Side chain changes in a minibinder against a Knr4/Smi1-like protein

The target is the Knr4/Smi1-like domain-containing protein from Sphingobium yanoikuyae.

Target sequence: MADLSRIKALELAIGLPFPKSYRQFLEEHKWVSHRPEWIVRANPDRWGVHGLFELDGGASYAQSDEAYRLVFDVIPNAFCPIGEDASGNLYLIDCRTEAGPIFWWDHERSAFSDGLESVSETFSKFLEDIAPE

Starting binder sequence: SEEEEAEYRQIVIDAIKRKLERLKAKGKDVVRVRIKSFLLKRAENGDEEAMESLENILYRFEKRARERGDDDFDDLDD

In silico complex, binder last:
């Protein structure tokens, strides 16, 4: 379960609050990854979900604020990493709207836009579309 | 065995470190280096998810290198 002070600190760093659905997810849920591997149903061969990042004060190794610090200078303003696939690519949420559209980003592409794919129009839809492989 | 798995893990980690050194030596950026370094840090601290990701990354590098006849994988895309 996420630490409220870490959520606020990351929102401050991004410059916008999280969409309410994502903030609620962080406050109420803890991603339990591993077996079976998870996928996004709309494109299961390409959009694997190896894990969603936490903001639980370092209890897990995969923290959203740490991932943000790695990529903030490359991703668009108000985007935030929320998860990863099994090859180190990132899922990003766009915090500019309450819908919270979700993107997948291939970090191996040198131009950010060439590696960016729209996955879901909202964070809530994204959660509905994730299933065990 | 536990000894064989530990040895394999170290082989993967060392291979990724060598790829990182090649990327750094070329002066190429930075996000590719950062993400792999993040995964390495996590894997060395016992994060099994990160360790699996490193294995997958190495597999993709080796597959692409075989297909091109080239072991310098870091400049394949664009």
């Amino acid at each position: 379960m996420a630490d409220l002070s870490r959520i606020k600190a990351l929102e401050l760093a991004i410059g916008l609050p999280f969409p309410k659905s994502y903030r609620q997810f962080l406050e109420e849920h803890k991603w339990v990854s591993h077996r079976p591997e998870w996928i996004v149903r709309a494109n299961p061969d390409r959009w694997g979900v190896h894990g969603l990042f936490e903001l639980d004060g370092g209890a897990s190794y995969a923290q959203s604020d740490e991932a943000y610090r790695l990529v903030f200078d490359v991703i668009p303003n108000a985007f935030c990493p929320i998860g990863e696939d099994a090859s180190g690519n990132l899922y990003l949420i766009d915090c500019r709207t309450e819908a919270g559209p979700i993107f997948w980003w291939d970090h191996e592409r040198s131009a950010f836009s060439d590696g960016l794919e729209s996955v879901s129009e909202t964070f809530s839809k994204f959660l509905e579309d994730i299933a065990p492989e | 065995s536990e000894e064989e798995e530990a040895e394999y893990r170290q082989i993967v980690i060392d291979a990724i470190k060598r790829k990182l050194e090649r990327l750094k030596a070329k002066g190429k950026d930075v996000v590719r280096v950062r993400i792999k370094s993040f995964l390495l840090k996590r894997a060395e601290n016992g994060d099994e998810e990160a360790m699996e990701s490193l294995e997958n990354i190495l597999y993709r590098f080796e597959k692409r290198a075989r297909e091109r006849g080239d072991d310098d994988f870091d400049d394949l895309d664009d």

Every structure and outcome here is a computed prediction, not an assay measurement.

1. The starting binder is the reference, the design each variant is built on and compared with. This variant puts phenylalanine in place of Ser53, which sits in the binder's third helix and hydrogen bonds to the backbone of target Ala86. The predicted outcome is a loss of binding. No reliable bound arrangement emerges, but a bulky ring probably suits this close approach to the backbone less well than a small hydroxyl.

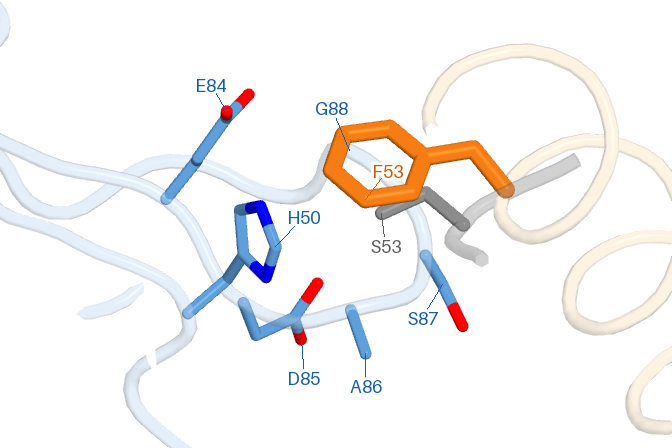
Phenylalanine in place of binder Ser53 near target His50, Glu84 and Ala86, with the old side chain gray, the new one orange and target residues blue. Here and below, any dashes link polar atoms that lie close in one sampled model; some don't hold up in repeat predictions, and the text doesn't count them.

2. Leucine goes in place of Arg32, a second-helix residue that lies against target Glu108 and forms a salt bridge with it. Following the substitution, the modelled complex shows impaired binding, and the reference stands. Leucine's contacts are uncertain, though a purely hydrophobic side chain may be a poor neighbor for the acidic glutamate.

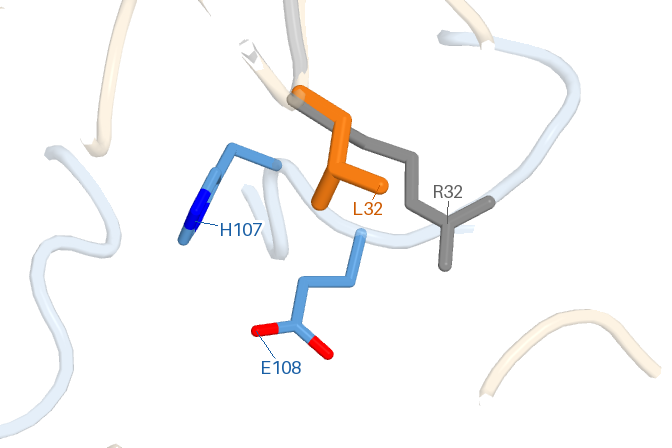
Leucine in place of binder Arg32, beside target His107 and Glu108.

3. This variant has serine in place of Arg34, tyrosine in place of Asn45 and lysine in place of Arg60. In the second helix, Arg34 rests on target Leu70, hydrogen bonds to its backbone and pairs with target Asp73, while Asn45 meets target Tyr61 through packing and a backbone hydrogen bond. Arg60, in the third helix, only grazes the target. Predicted binding deteriorates sharply, and the variant is dropped. The binder cannot be placed with confidence. Serine is probably too short to replace the contacts of Arg34, although the three effects cannot be separated.

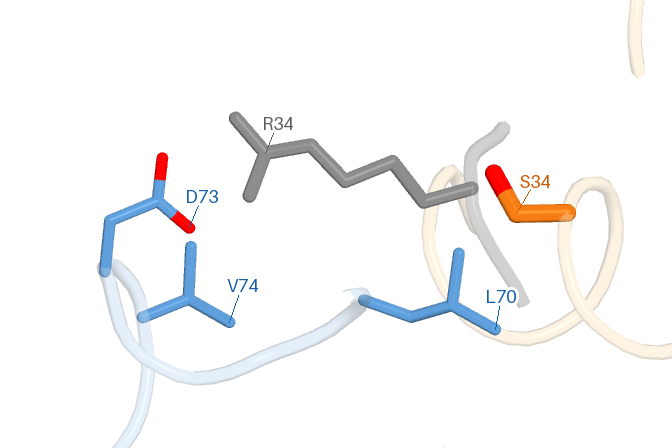
Serine in place of binder Arg34, near target Leu70, Asp73 and Val74.

4. Tyrosine goes in place of Arg42 and methionine in place of Glu52. Arg42, in the second helix, touches target Tyr61 and Ala62 and forms a salt bridge with Glu84. Glu52, in the third, pairs with target Arg35 and leans on His50. The computed outcome is a loss of binding, so neither is kept. The new contacts are unresolved, and removing either charge pair could contribute.

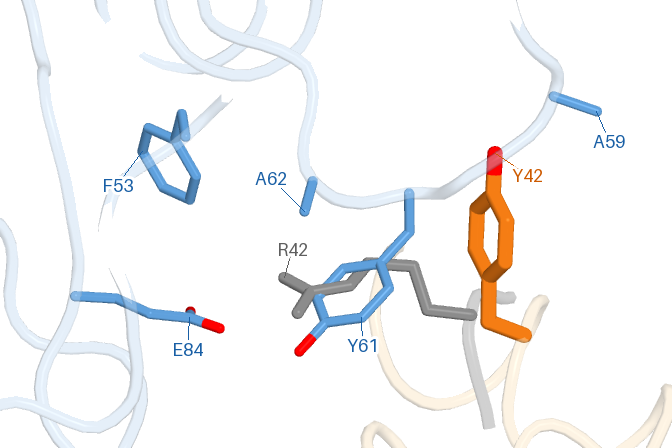
Tyrosine in place of binder Arg42, near target Tyr61, Ala62 and Glu84.

5. Phenylalanine in place of Arg42, the partner of target Glu84, comes with glutamate in place of Asp77, a tail residue that skims target Glu108, Arg109 and Ser110. Following these substitutions, the complex shows impaired predicted binding, and the reference is unchanged. There is no dependable structure to inspect. Two setbacks involving a ring at position 42 suggest that arginine suits it better, though neither isolates that change.

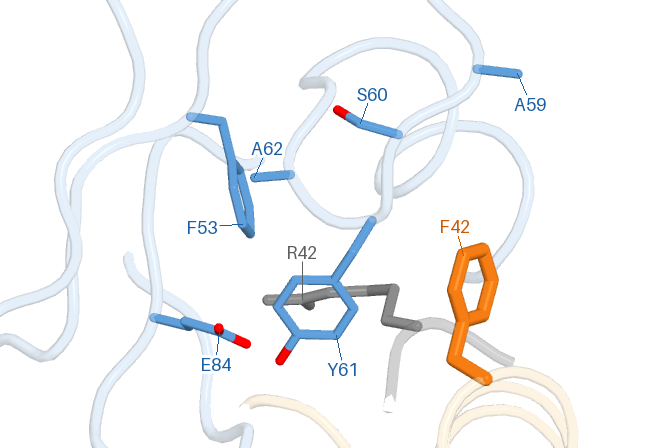
Phenylalanine in place of binder Arg42, near target Tyr61, Ala62 and Glu84.

6. The third helix takes glycine in place of Asn56, phenylalanine in place of Arg60 and serine in place of Phe61. Asn56 hydrogen bonds to the backbone of target Ala86, while the other two make only glancing contact. Modelled binding deteriorates, and all three are set aside. How this variant docks is unclear. Glycine offers no side chain for hydrogen bonding and tends to destabilize helices, making it one plausible cause.

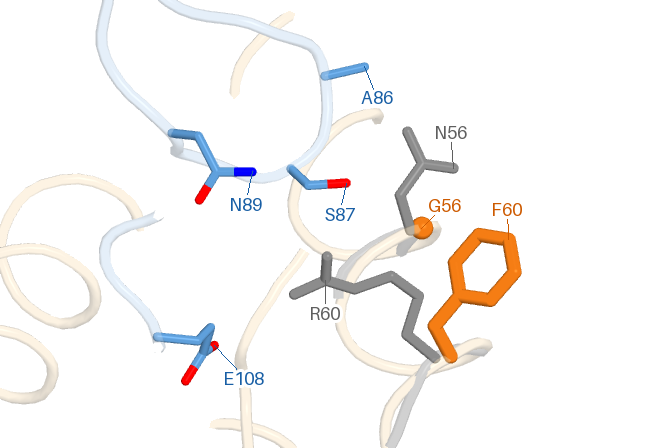
Glycine in place of binder Asn56 and phenylalanine in place of Arg60, overlaid on the reference pose near target Ala86, Ser87, Asn89 and Glu108.

7. Methionine goes in place of Asp47, which lies against target Tyr61 from the loop between the second and third helices. The expected outcome is a loss of binding, so aspartate stays. The complex is too uncertain for contacts to explain this. Aspartate often stabilizes the start of a helix, a role methionine might fill poorly.

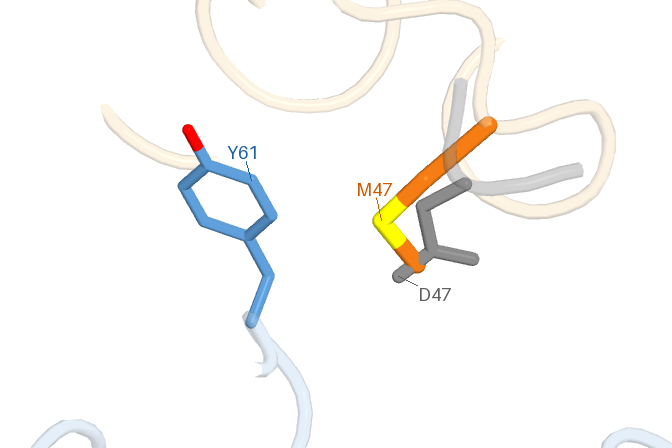
Methionine in place of binder Asp47, beside target Tyr61.

8. This variant combines valine in place of Arg42, arginine in place of Glu49 and aspartate in place of Glu52. Glu49, early in the third helix, touches target Ser33 and hydrogen bonds to His50. Binder Arg42 and Glu52 pair with target Glu84 and Arg35, respectively. Following the substitutions, the computed complex shows impaired binding, and the reference holds. No trustworthy placement results. A positive charge near target Arg35 may be unfavorable, but shortening the other two side chains could also matter.

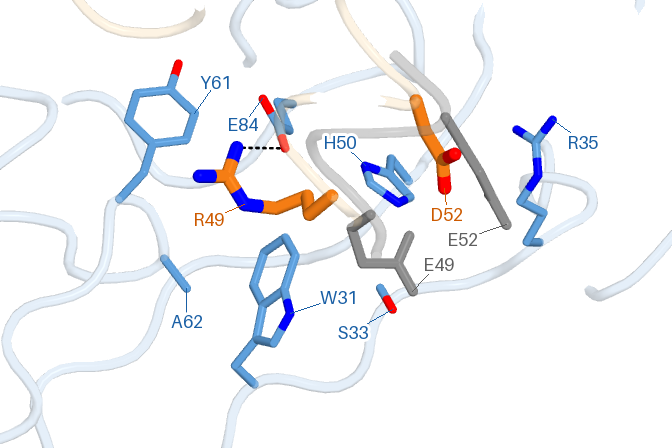
Arginine in place of binder Glu49 and aspartate in place of Glu52, near target Trp31, Ser33, Arg35 and His50.

9. Threonine goes in place of Ile35, a second-helix residue nestled against target Gly88 and His107. Predicted binding deteriorates greatly, and isoleucine is retained. The variant has no well-defined position on the target. Threonine is similarly branched but smaller and polar, so this spot appears to need hydrophobic bulk.

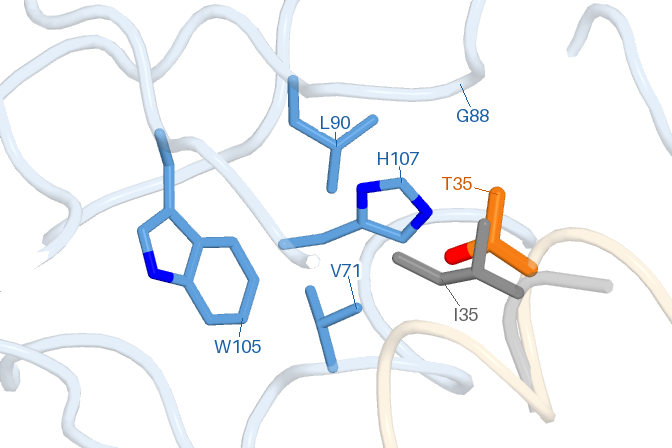
Threonine in place of binder Ile35, among target Val71, Gly88, Leu90, Trp105 and His107.

10. Aspartate goes in place of Glu49, which touches target Ser33 and His50 and hydrogen bonds to the histidine through both side chain and backbone. The predicted outcome is a gain in binding, and this variant becomes the reference. Asp49 keeps the packing and backbone bond with His50, while its side chain now hydrogen bonds to Ser33. The shorter acid probably positions the same charge better.

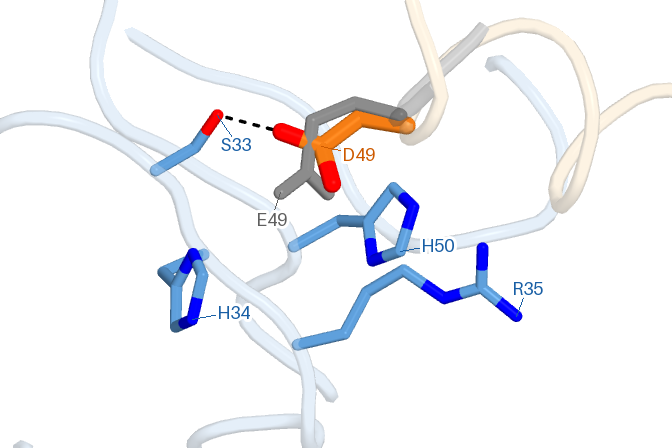
Aspartate in place of binder Glu49, near target Ser33, Arg35 and His50.

11. Asparagine goes in place of Asp29, glutamine in place of Arg32 and lysine in place of Arg60. Arg32 lies against target His107 and forms its salt bridge with Glu108. Asp29, in the loop before the second helix, brushes target Arg109 and Ser110, and binder Arg60 brushes target Ser87 and Glu108. Following these substitutions, the modelled complex shows improved binding, and all three enter the reference. Gln32 still touches His107 and Glu108, while Asn29 and Lys60 remain peripheral. The salt bridge is dispensable in this combination, but the contacts do not explain the gain.

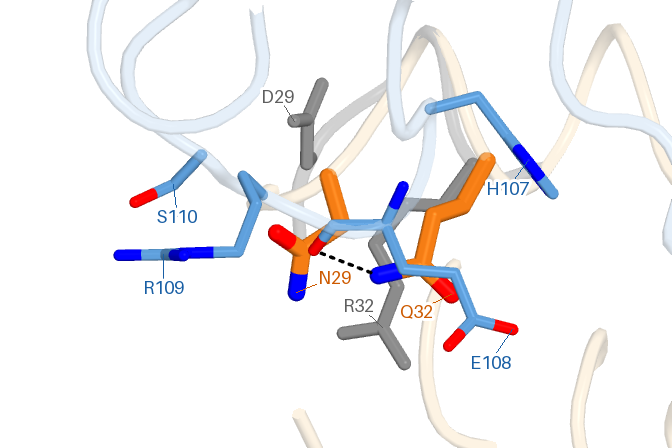
Glutamine in place of binder Arg32 and asparagine in place of Asp29, beside target His107 through Ser110.

12. Tyrosine goes in place of Glu52, which pairs with target Arg35 and rests on His50. Computed binding improves, making this the reference. Tyr52 lies against target Arg35, His50 and Ala86 and hydrogen bonds to the backbone of Glu37. Elsewhere, binder Phe38, Arg42 and Asn45 gain contacts with target Tyr61, while binder Asp49 loses its backbone bond to His50. A broad ring with a hydrogen-bonding tip seems to offer more here than the salt bridge.

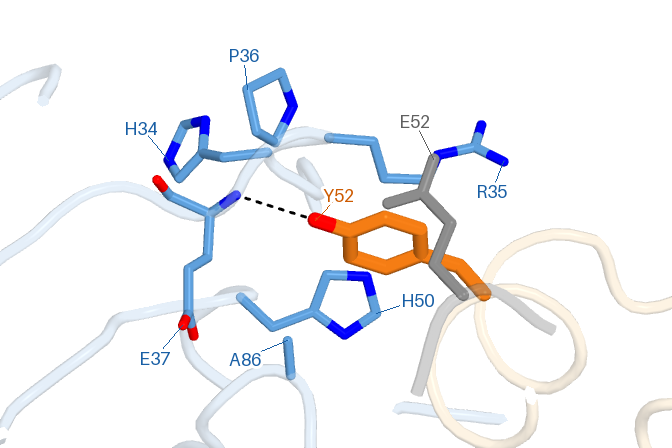
Tyrosine in place of binder Glu52, among target Arg35, Glu37, His50 and Ala86.

13. Lysine goes in place of Arg34, which engages target Leu70 and Asp73. The predicted outcome is a loss of binding, so arginine stays. Lys34 preserves the packing, hydrogen bond and salt bridge, and binder Val31, Gln32 and Ile35 even add contacts, so the contacts leave the loss unexplained. Arginine's flat, branched tip may make the same interactions with better geometry.

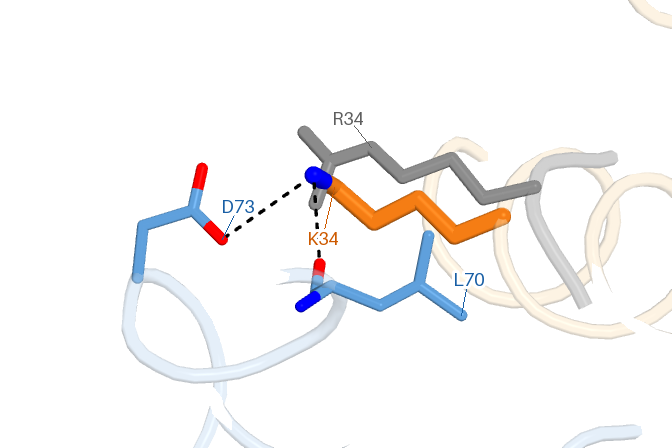
Lysine in place of binder Arg34, beside target Leu70 and Asp73.

14. This variant has lysine in place of Ser53, which hydrogen bonds to the backbone of target Ala86. Following the substitution, the complex shows impaired predicted binding, and serine is kept. Lys53 gives up that bond, touches target His50, Glu84 and Ala86, and forms a salt bridge with Glu84. As with phenylalanine, a larger side chain seems unable to make up for serine's close fit.

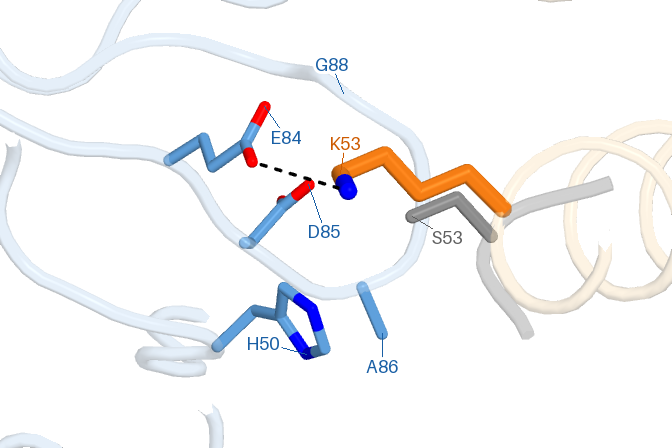
Lysine in place of binder Ser53, near target His50, Glu84 and Ala86.

15. Serine goes in place of Gln32, which touches target His107 and Glu108, and histidine in place of Ile57, which rests on target Ser87 from the third helix. Modelled binding deteriorates markedly, and both are discarded. Ser32 keeps the same neighbors, while His57 trades the Ser87 contact for a hydrogen bond to Glu108. Losing isoleucine's packing may be costly, though the smaller residue at 32 could share the blame.

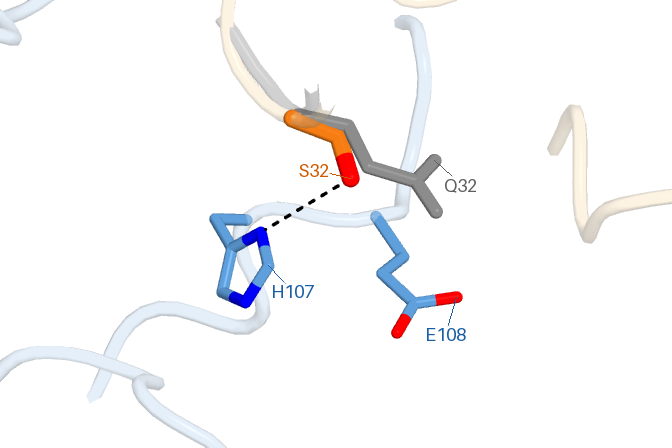
Serine in place of binder Gln32, beside target His107 and Glu108.

16. Glutamate goes in place of Asp49, restoring the starting residue. In the current reference, Asp49 hydrogen bonds to target Trp31 and Ser33, touches Trp31 and His50, and pairs with Arg35. The computed outcome is a large loss of binding, so aspartate remains. No convincing bound arrangement is found. Glutamate fits in the starting design, so its extra length may be harder to accommodate after the intervening substitutions, perhaps because of nearby binder Tyr52.

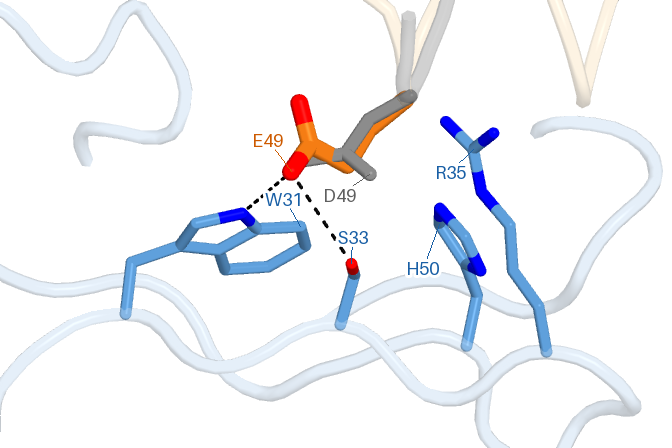
Glutamate in place of binder Asp49, near target Trp31, Ser33, Arg35 and His50.

17. Proline goes in place of Val30 and glutamine in place of Lys36. Val30 begins the second helix and has no consistent target contact, while Lys36 hydrogen bonds to target His107 and pairs with Glu108. Following these substitutions, the modelled complex shows improved binding, and both are carried forward. Gln36 hydrogen bonds to His107 and Glu108, and Pro30 still lacks a steady partner. Binder Lys19 gains a salt bridge with target Glu108, and binder Ile35 reaches target Trp105. Proline may settle the start of the helix, or glutamine may fit better, but neither is tested alone.

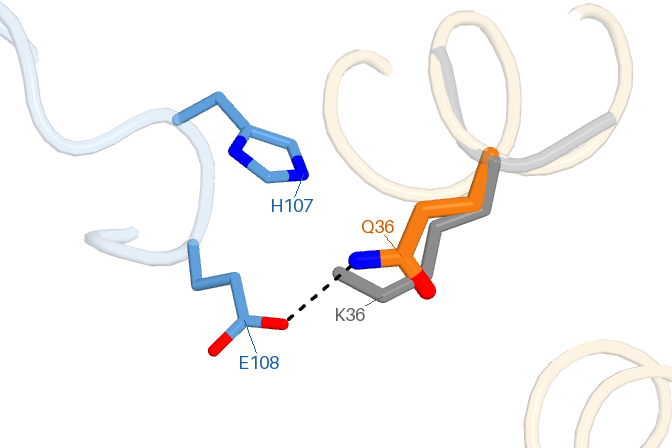
Glutamine in place of binder Lys36, beside target His107 and Glu108.

Variant 17 is the best design overall, with a confidently modelled interface and far better predicted binding than the start. It carries the new residues Asn29, Pro30, Gln32, Gln36, Asp49, Tyr52 and Lys60.

Final binder sequence: SEEEEAEYRQIVIDAIKRKLERLKAKGKNPVQVRIQSFLLKRAENGDEDAMYSLENILYKFEKRARERGDDDFDDLDD

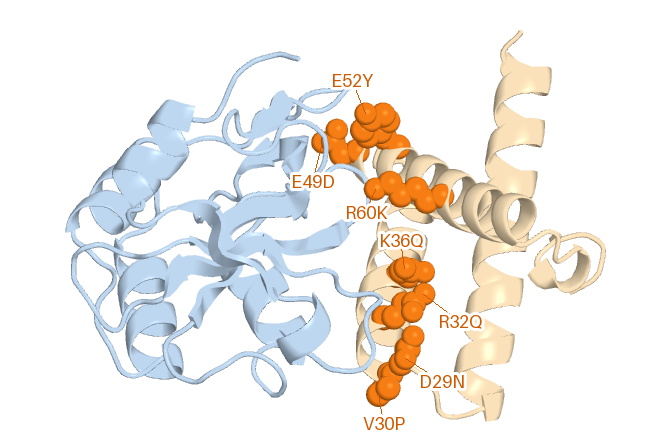
The final complex, with the target pale blue, the binder pale orange and side chains that differ from the start as orange spheres.

Along the binder's second helix, the predictions favor hydrophobic packing bordered by polar groups. Val31 and Ile35 cover the patch formed by target Val71, Val74, Trp105 and His107, and Arg34 is preferred to lysine beside target Leu70 and Asp73. Binder Phe38, Arg42, Asn45 and the loop residue Asp47 gather around target Tyr61. Glutamines at 32 and 36 suit target His107 and Glu108, with binder Lys19 and Arg64 supplying the opposite charge, although both glutamines arrive alongside other substitutions.

Along the third helix, the predictions favor a short acid at 49 for target Trp31, Ser33 and Arg35, and tyrosine at 52 against target Arg35 and His50. Small, polar Ser53 and Asn56 meet the backbone of target Ala86, and binder Ile57 covers target Ser87.

The clearest things to avoid are a smaller polar residue at 35, methionine at 47, a longer side chain at 49 and bulk at 53. Combined substitutions also argue, less directly, against replacing Arg42, Asn56 or Ile57. Across this interface, the predictions favor side chains of fitting length and shape over simply adding salt bridges.